A methionine at the very start of the target chain marked one end of the binding site, beside a stretch of short strands and loops. The target was a bacterial DapH/DapD/GlmU-related protein, possibly a single domain of it, and the binder was an 81-residue miniprotein. All structures and effects on binding came from computer modelling, not measurement.

Target: MLIGPRTRIFTTNHALDPDERAAGACMARPVRIGDQVWIGGSVVINPGVSIGDGAVIGSGSVVTSDQPARSVAAGVPARVLREITDRDRTGWPS

Starting binder: GPLPDDGLAVLIFLDKNGNPVAVKEEPIKPNGEVEVGPPPPNASRLIVWPRAFLPKLPANPKTKAEAKKVGEAHLAAIARQ

The starting binder, the first baseline, gathered F13, P39 and L46 around that methionine, target M1. Its third strand made backbone hydrogen bonds with target V31 and I33, and one of its loops did so with T7 and I9. Each variant was built on the baseline, the best design so far.

## Variant 1: G32V and V34I

Binder G32 grazed target I9 and F10, while V34 hydrogen-bonded to I9 through the backbone. The pair was computed to be unfavorable. Both positions kept those contacts, but backbone bonds to target T7 and M1 disappeared, suggesting that the added bulk shifted the loop.

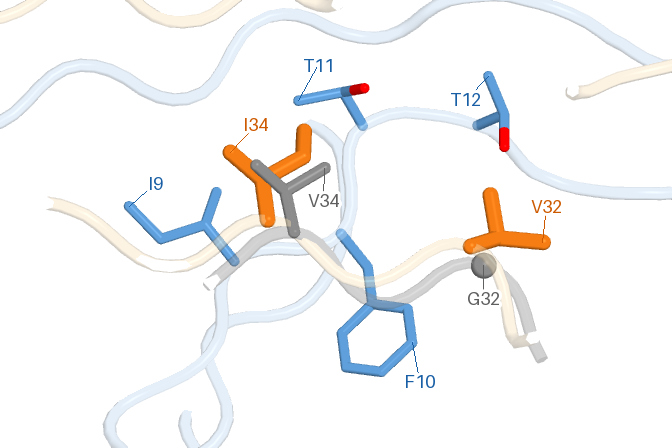
V34I and G32V near target I9, F10, T11 and T12, with old side chains gray, new ones orange and target residues blue. These views use one predicted model apiece and draw its polar contacts as dashes; the description keeps to bonds found in a majority of the models.

## Variant 2: E35L and S44T

Binder E35 lightly touched target R6, T7 and R8, and S44 hydrogen-bonded to target D35. These changes were computed to be unfavorable. L35 rested against R8, and T44 kept its bond while fitting closer to D35. Losing the backbone bonds to T7 and M1 may have outweighed that packing.

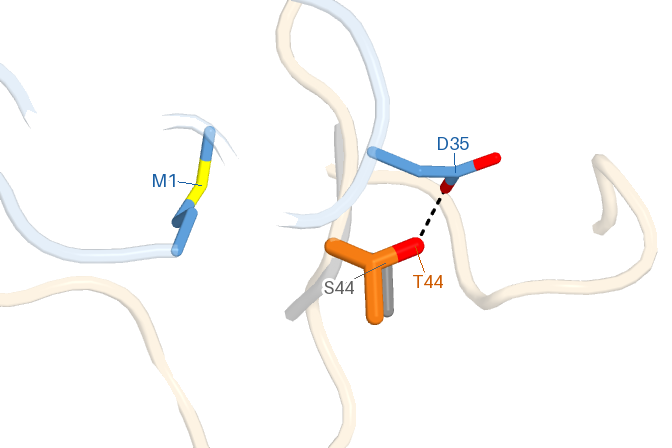
S44T beside target M1 and D35.

## Variant 3: L46Y and W49L

Binder L46 lay against target M1 and I33, and W49 against P30. The computed effect was roughly neutral, so the baseline stayed. Y46 also reached target I3, which binder P39 stopped covering, and L49 still met P30. Gains and losses may have cancelled.

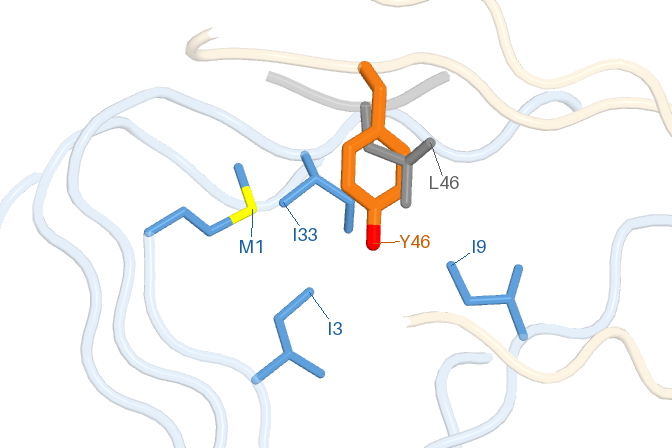
L46Y among target M1, I3, I9 and I33.

## Variant 4: L3S and F53Y

Binder L3 touched target C26, and F53 sat against A28. Predicted binding was essentially unchanged, and neither change was kept. S3 had no lasting contact, while Y53 still covered A28. The C26 contact therefore looked dispensable, at least alongside Y53.

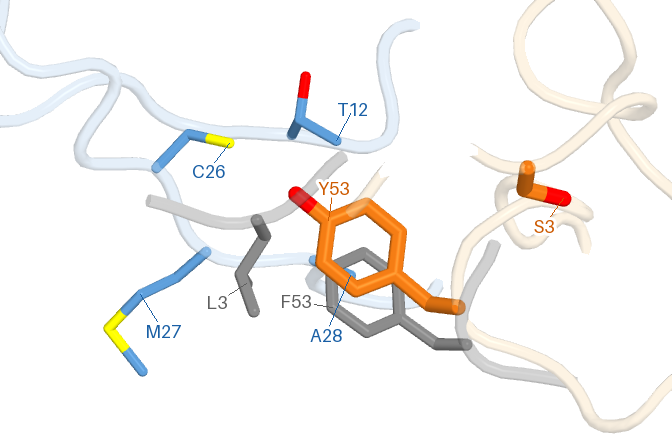
F53Y and L3S near target T12, C26, M27 and A28.

## Variant 5: G32S and V34T

Binder G32, at the fringe of target I9 and F10, and V34, backbone-bonded to I9, both became small polar residues. The result was computed to be unfavorable. S32 only brushed F10, and T34 kept the bond. The contacts explained little, though the loop may have needed glycine's flexibility or valine's nonpolar side chain.

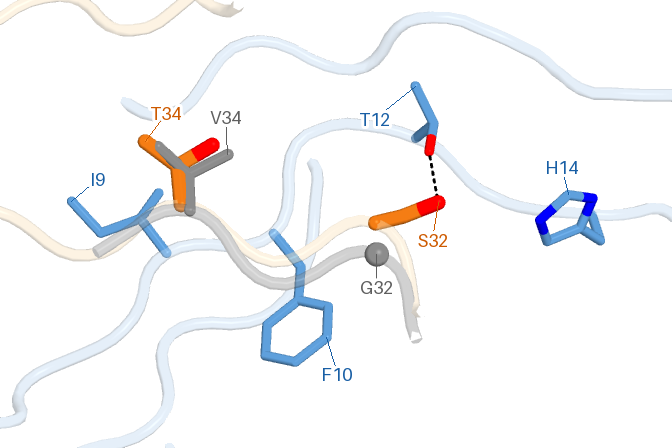
V34T and G32S near target I9, F10, T12 and H14.

## Variant 6: K16R and L46M

Binder K16 scarcely reached target D35, and L46 nestled against M1 and I33. Together the changes were computed to be favorable, and both entered the baseline. R16 formed a salt bridge with D35, M46 kept leucine's contacts, and binder R45 gained a salt bridge with target D53. The charge pairs plausibly helped, although the two changes could not be credited separately.

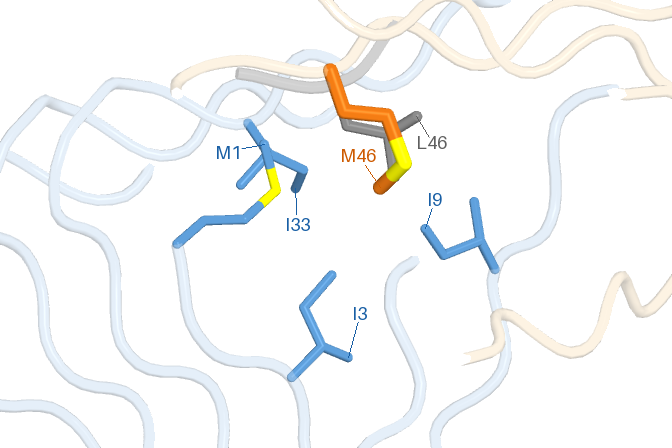
L46M among target M1, I3, I9 and I33.

## Variant 7: E33K and F53D

Binder E33 lay across target R8 and F10, forming a salt bridge with R8, while F53 covered A28. This variant was computed to be strongly unfavorable. K33 placed a positive charge beside R8, and the new aspartate hardly reached A28. Repulsion and lost nonpolar packing could each have contributed.

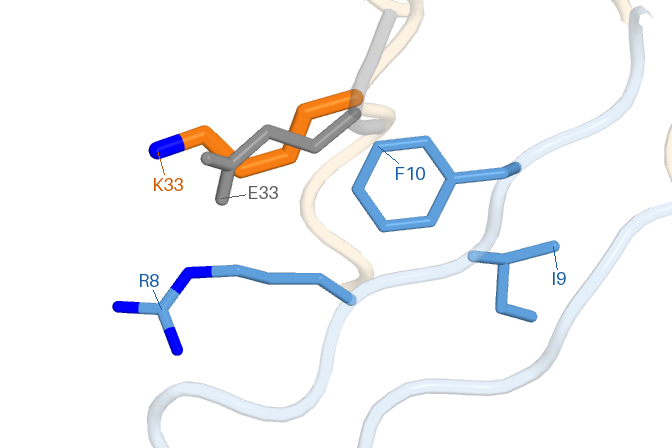
E33K beside target R8, I9 and F10.

## Variant 8: R16Q and M46F

Binder R16 paired with target D35, and M46 contacted M1 and I33. Replacing both was computed to be unfavorable. Neutral Q16 lost the salt bridge. F46 additionally reached target I3 and I9, but binder P39 lost I3. The wider packing apparently could not offset the losses.

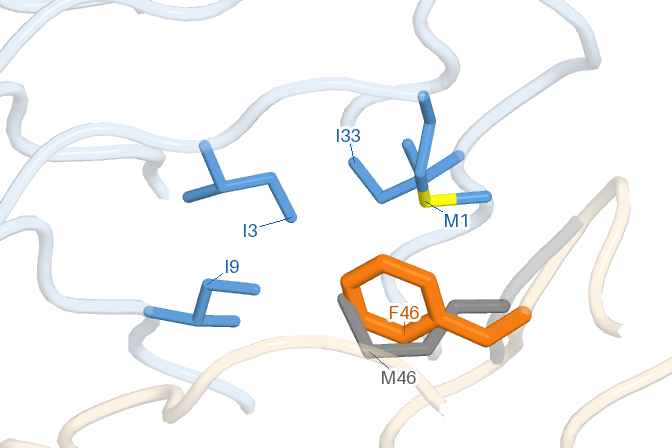
M46F among target M1, I3, I9 and I33.

## Variant 9: G32F and P50Y

Binder G32 skimmed target I9 and F10, while P50 fitted against T11, T12 and A28. The two aromatic replacements were computed to be unfavorable. F32 found target T12 and H14, but Y50 made only glancing contact with proline's partners. That spot may suit a compact ring, although losing glycine could also have mattered.

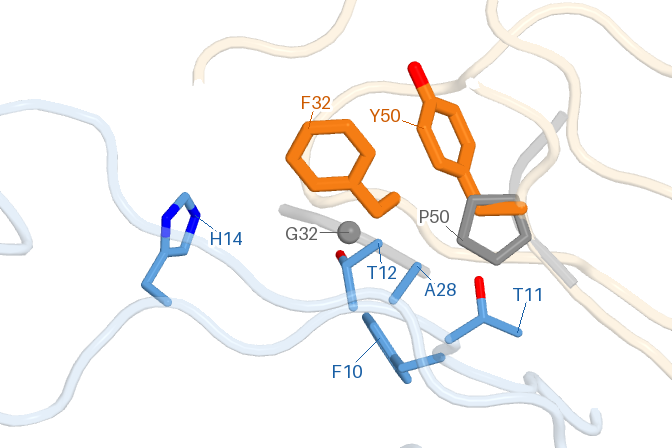
G32F and P50Y near target F10, T11, T12, H14 and A28.

## Variant 10: M46I

Binder M46 leaned on target M1 and I33 and shared a backbone bond with I33. This single change was computed to be strongly unfavorable. I46 kept all those contacts, so they did not explain the drop. Isoleucine branches next to the backbone and may have fitted less comfortably than flexible methionine.

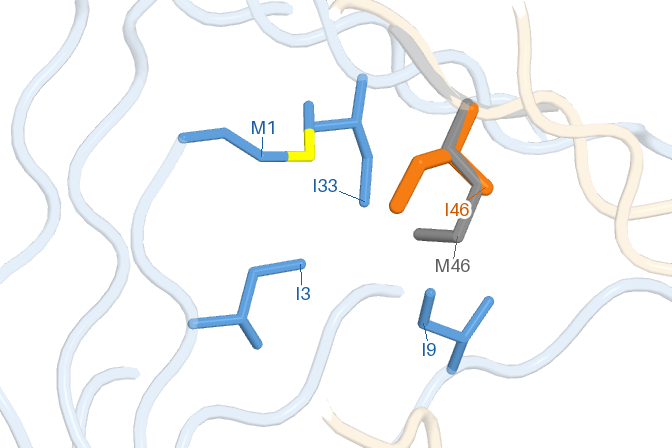
M46I among target M1, I3, I9 and I33.

## Variant 11: S44L

In this baseline, binder S44 only grazed target M1, G34, D35 and Q36. Leucine was computed to be unfavorable here. It pressed against D35, as threonine had in variant 2. Crowding a carboxylate with nonpolar atoms may have hindered its hydration.

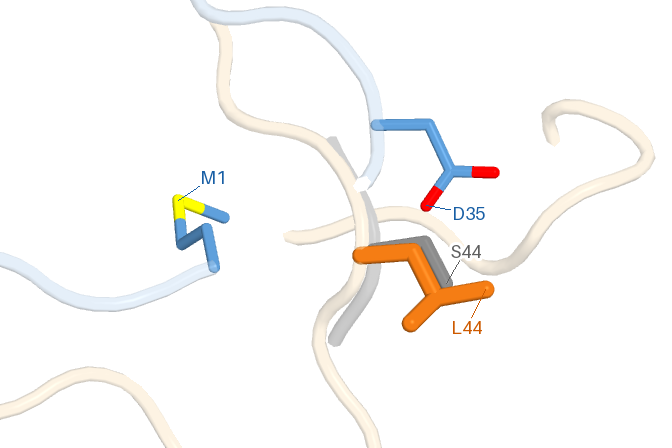
S44L beside target M1 and D35.

## Variant 12: R45M

Binder R45 ran along target G34 and D35 and formed a salt bridge with target D53. The change was computed to be highly unfavorable. M45 preserved the packing but lost the bridge, pointing to arginine's charged tip as the valuable part.

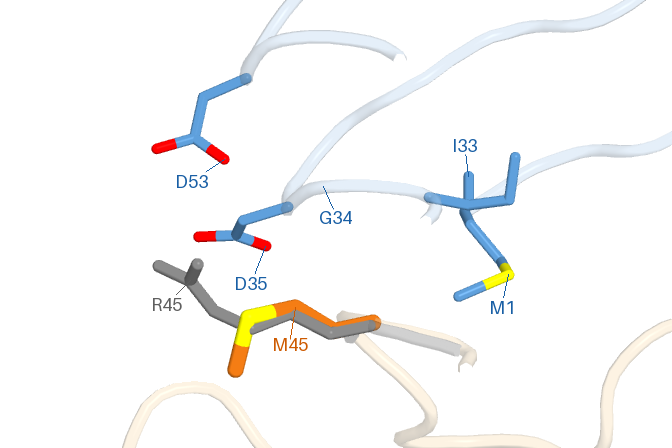
R45M near target M1, I33, G34, D35 and D53.

## Variant 13: E33D and M46D

Binder E33 met target F10 and paired with R8, while M46 sat against M1 and I33. The two aspartates were computed to be strongly unfavorable, and the model could not place the binder reliably, so new contacts were uncertain. A charge in the hydrophobic patch was a likely cause, though the shorter acid at position 33 may have contributed.

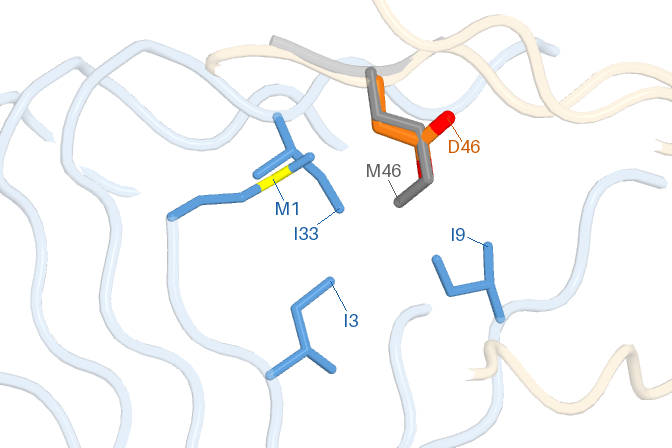
M46D with target M1, I3, I9 and I33.

## Variant 14: I78D

Binder I78, on a helix, made slight contact with target R32. Aspartate was computed to be unfavorable. D78 formed no stable contact, despite a charge complementary to R32. So small a contact loss explained little, and the change may have disturbed the binder's own helix.

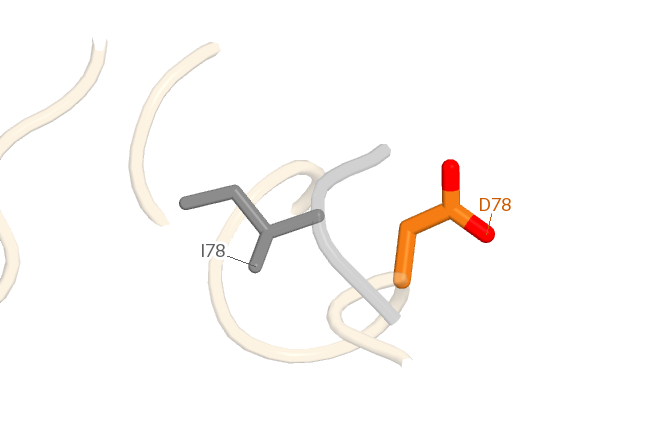
I78D, with the old binder laid onto the new pose and no target residue close enough to draw.

## Variant 15: I47L

Binder I47, in the third strand, rested on target R32. Even this conservative swap was computed to be unfavorable. L47 still met R32, and hydrogen bonds appeared with target M1, D35 and Q36. However, binder R45 lost its bridge to target D53 and W49 lost A28, suggesting a costly shift of the strand.

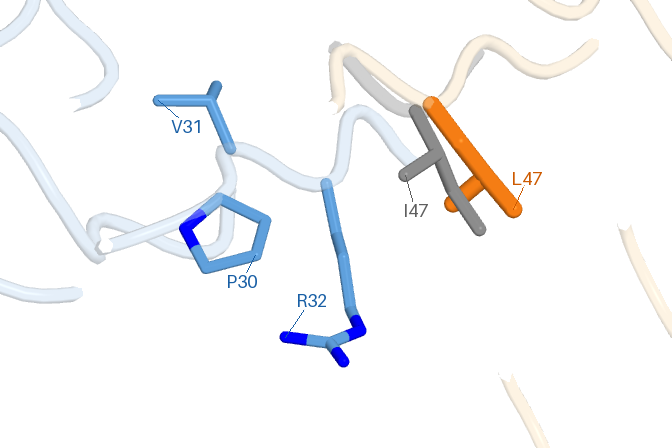
I47L beside target P30, V31 and R32.

## Variant 16: R16K and F53L

Binder R16 formed a salt bridge with target D35, and F53 lay over A28. The combination was computed to be unfavorable. K16 held no persistent contact, and L53 only skimmed A28. Both replacements probably lacked the reach of the residues they replaced.

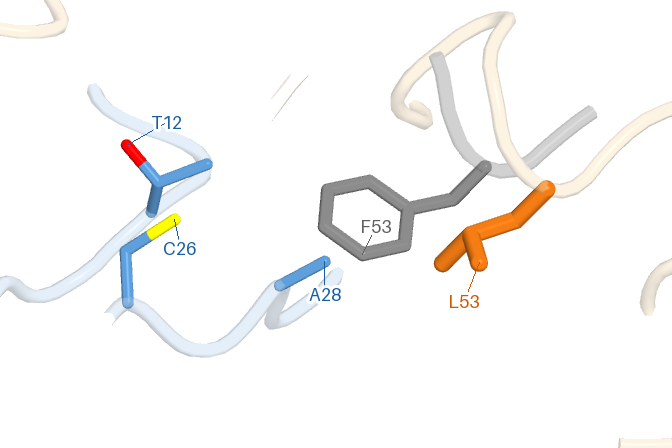
F53L near target T12, C26 and A28.

## Variant 17: W49Y

Binder W49 spanned target A28 and P30. Tyrosine was computed to be favorable and joined the baseline. Y49 touched the same residues, so the contacts did not explain the gain. Its smaller ring may have sat more easily against the proline.

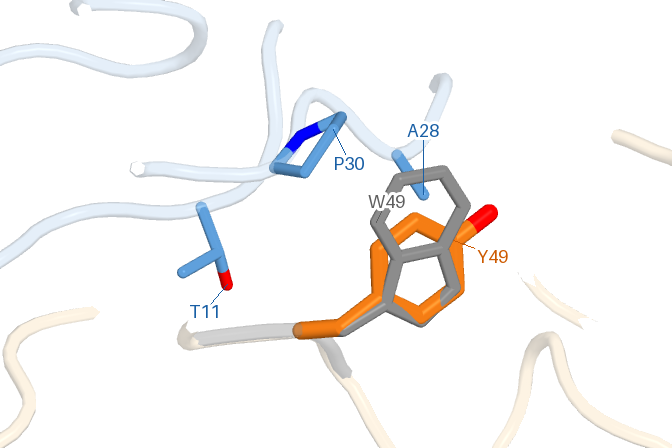
W49Y near target T11, A28 and P30.

## Variant 18: E26K

Binder E26, in the second strand, had no regular contact with the target. Reversing its charge was computed to be about neutral, and the baseline stayed. K26 was equally detached, consistent with a position outside the interface.

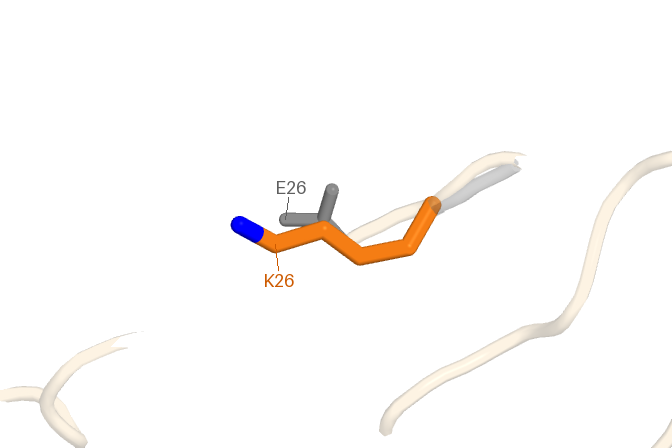
E26K, with no target residue close enough to draw.

## The final design

Variant 17 was the best overall, carrying K16R, L46M and W49Y. Its predicted binding was far better than the starting binder's, and its interface was modelled with confidence.

Final binder: GPLPDDGLAVLIFLDRNGNPVAVKEEPIKPNGEVEVGPPPPNASRMIVYPRAFLPKLPANPKTKAEAKKVGEAHLAAIARQ

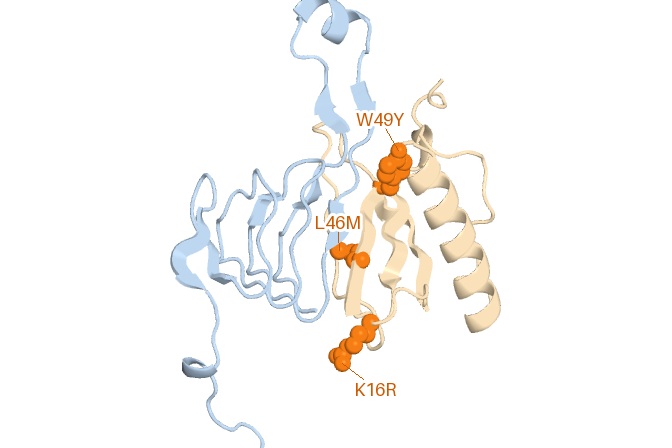
The whole final complex, with the target pale blue, the binder pale orange and side chains that differ from the start as orange spheres.

## What the target wanted

The predictions favored a binder held by backbone bonds from V34 and V36 to target I9 and T7, and from M46 and V48 to target I33 and V31. The hydrophobic patch around target M1 and I33 suited methionine at binder position 46, far more than isoleucine. Around target T11, T12, A28 and P30, the preferred binder residues were Y49, P50 and an aromatic ring at 53.

The models also favored complementary charges: binder R45 facing target D53 and, on evidence from paired changes only, R16 facing D35 and E33 beside R8.

The predictions argued against removing the charge at binder position 45, enlarging S44, or replacing I47 with leucine or I78 with aspartate. Variants that replaced G32, put lysine at 33, or put aspartate at 46 or 53 also fared worse, though always with a second change. Extra contacts alone were a poor guide to predicted binding.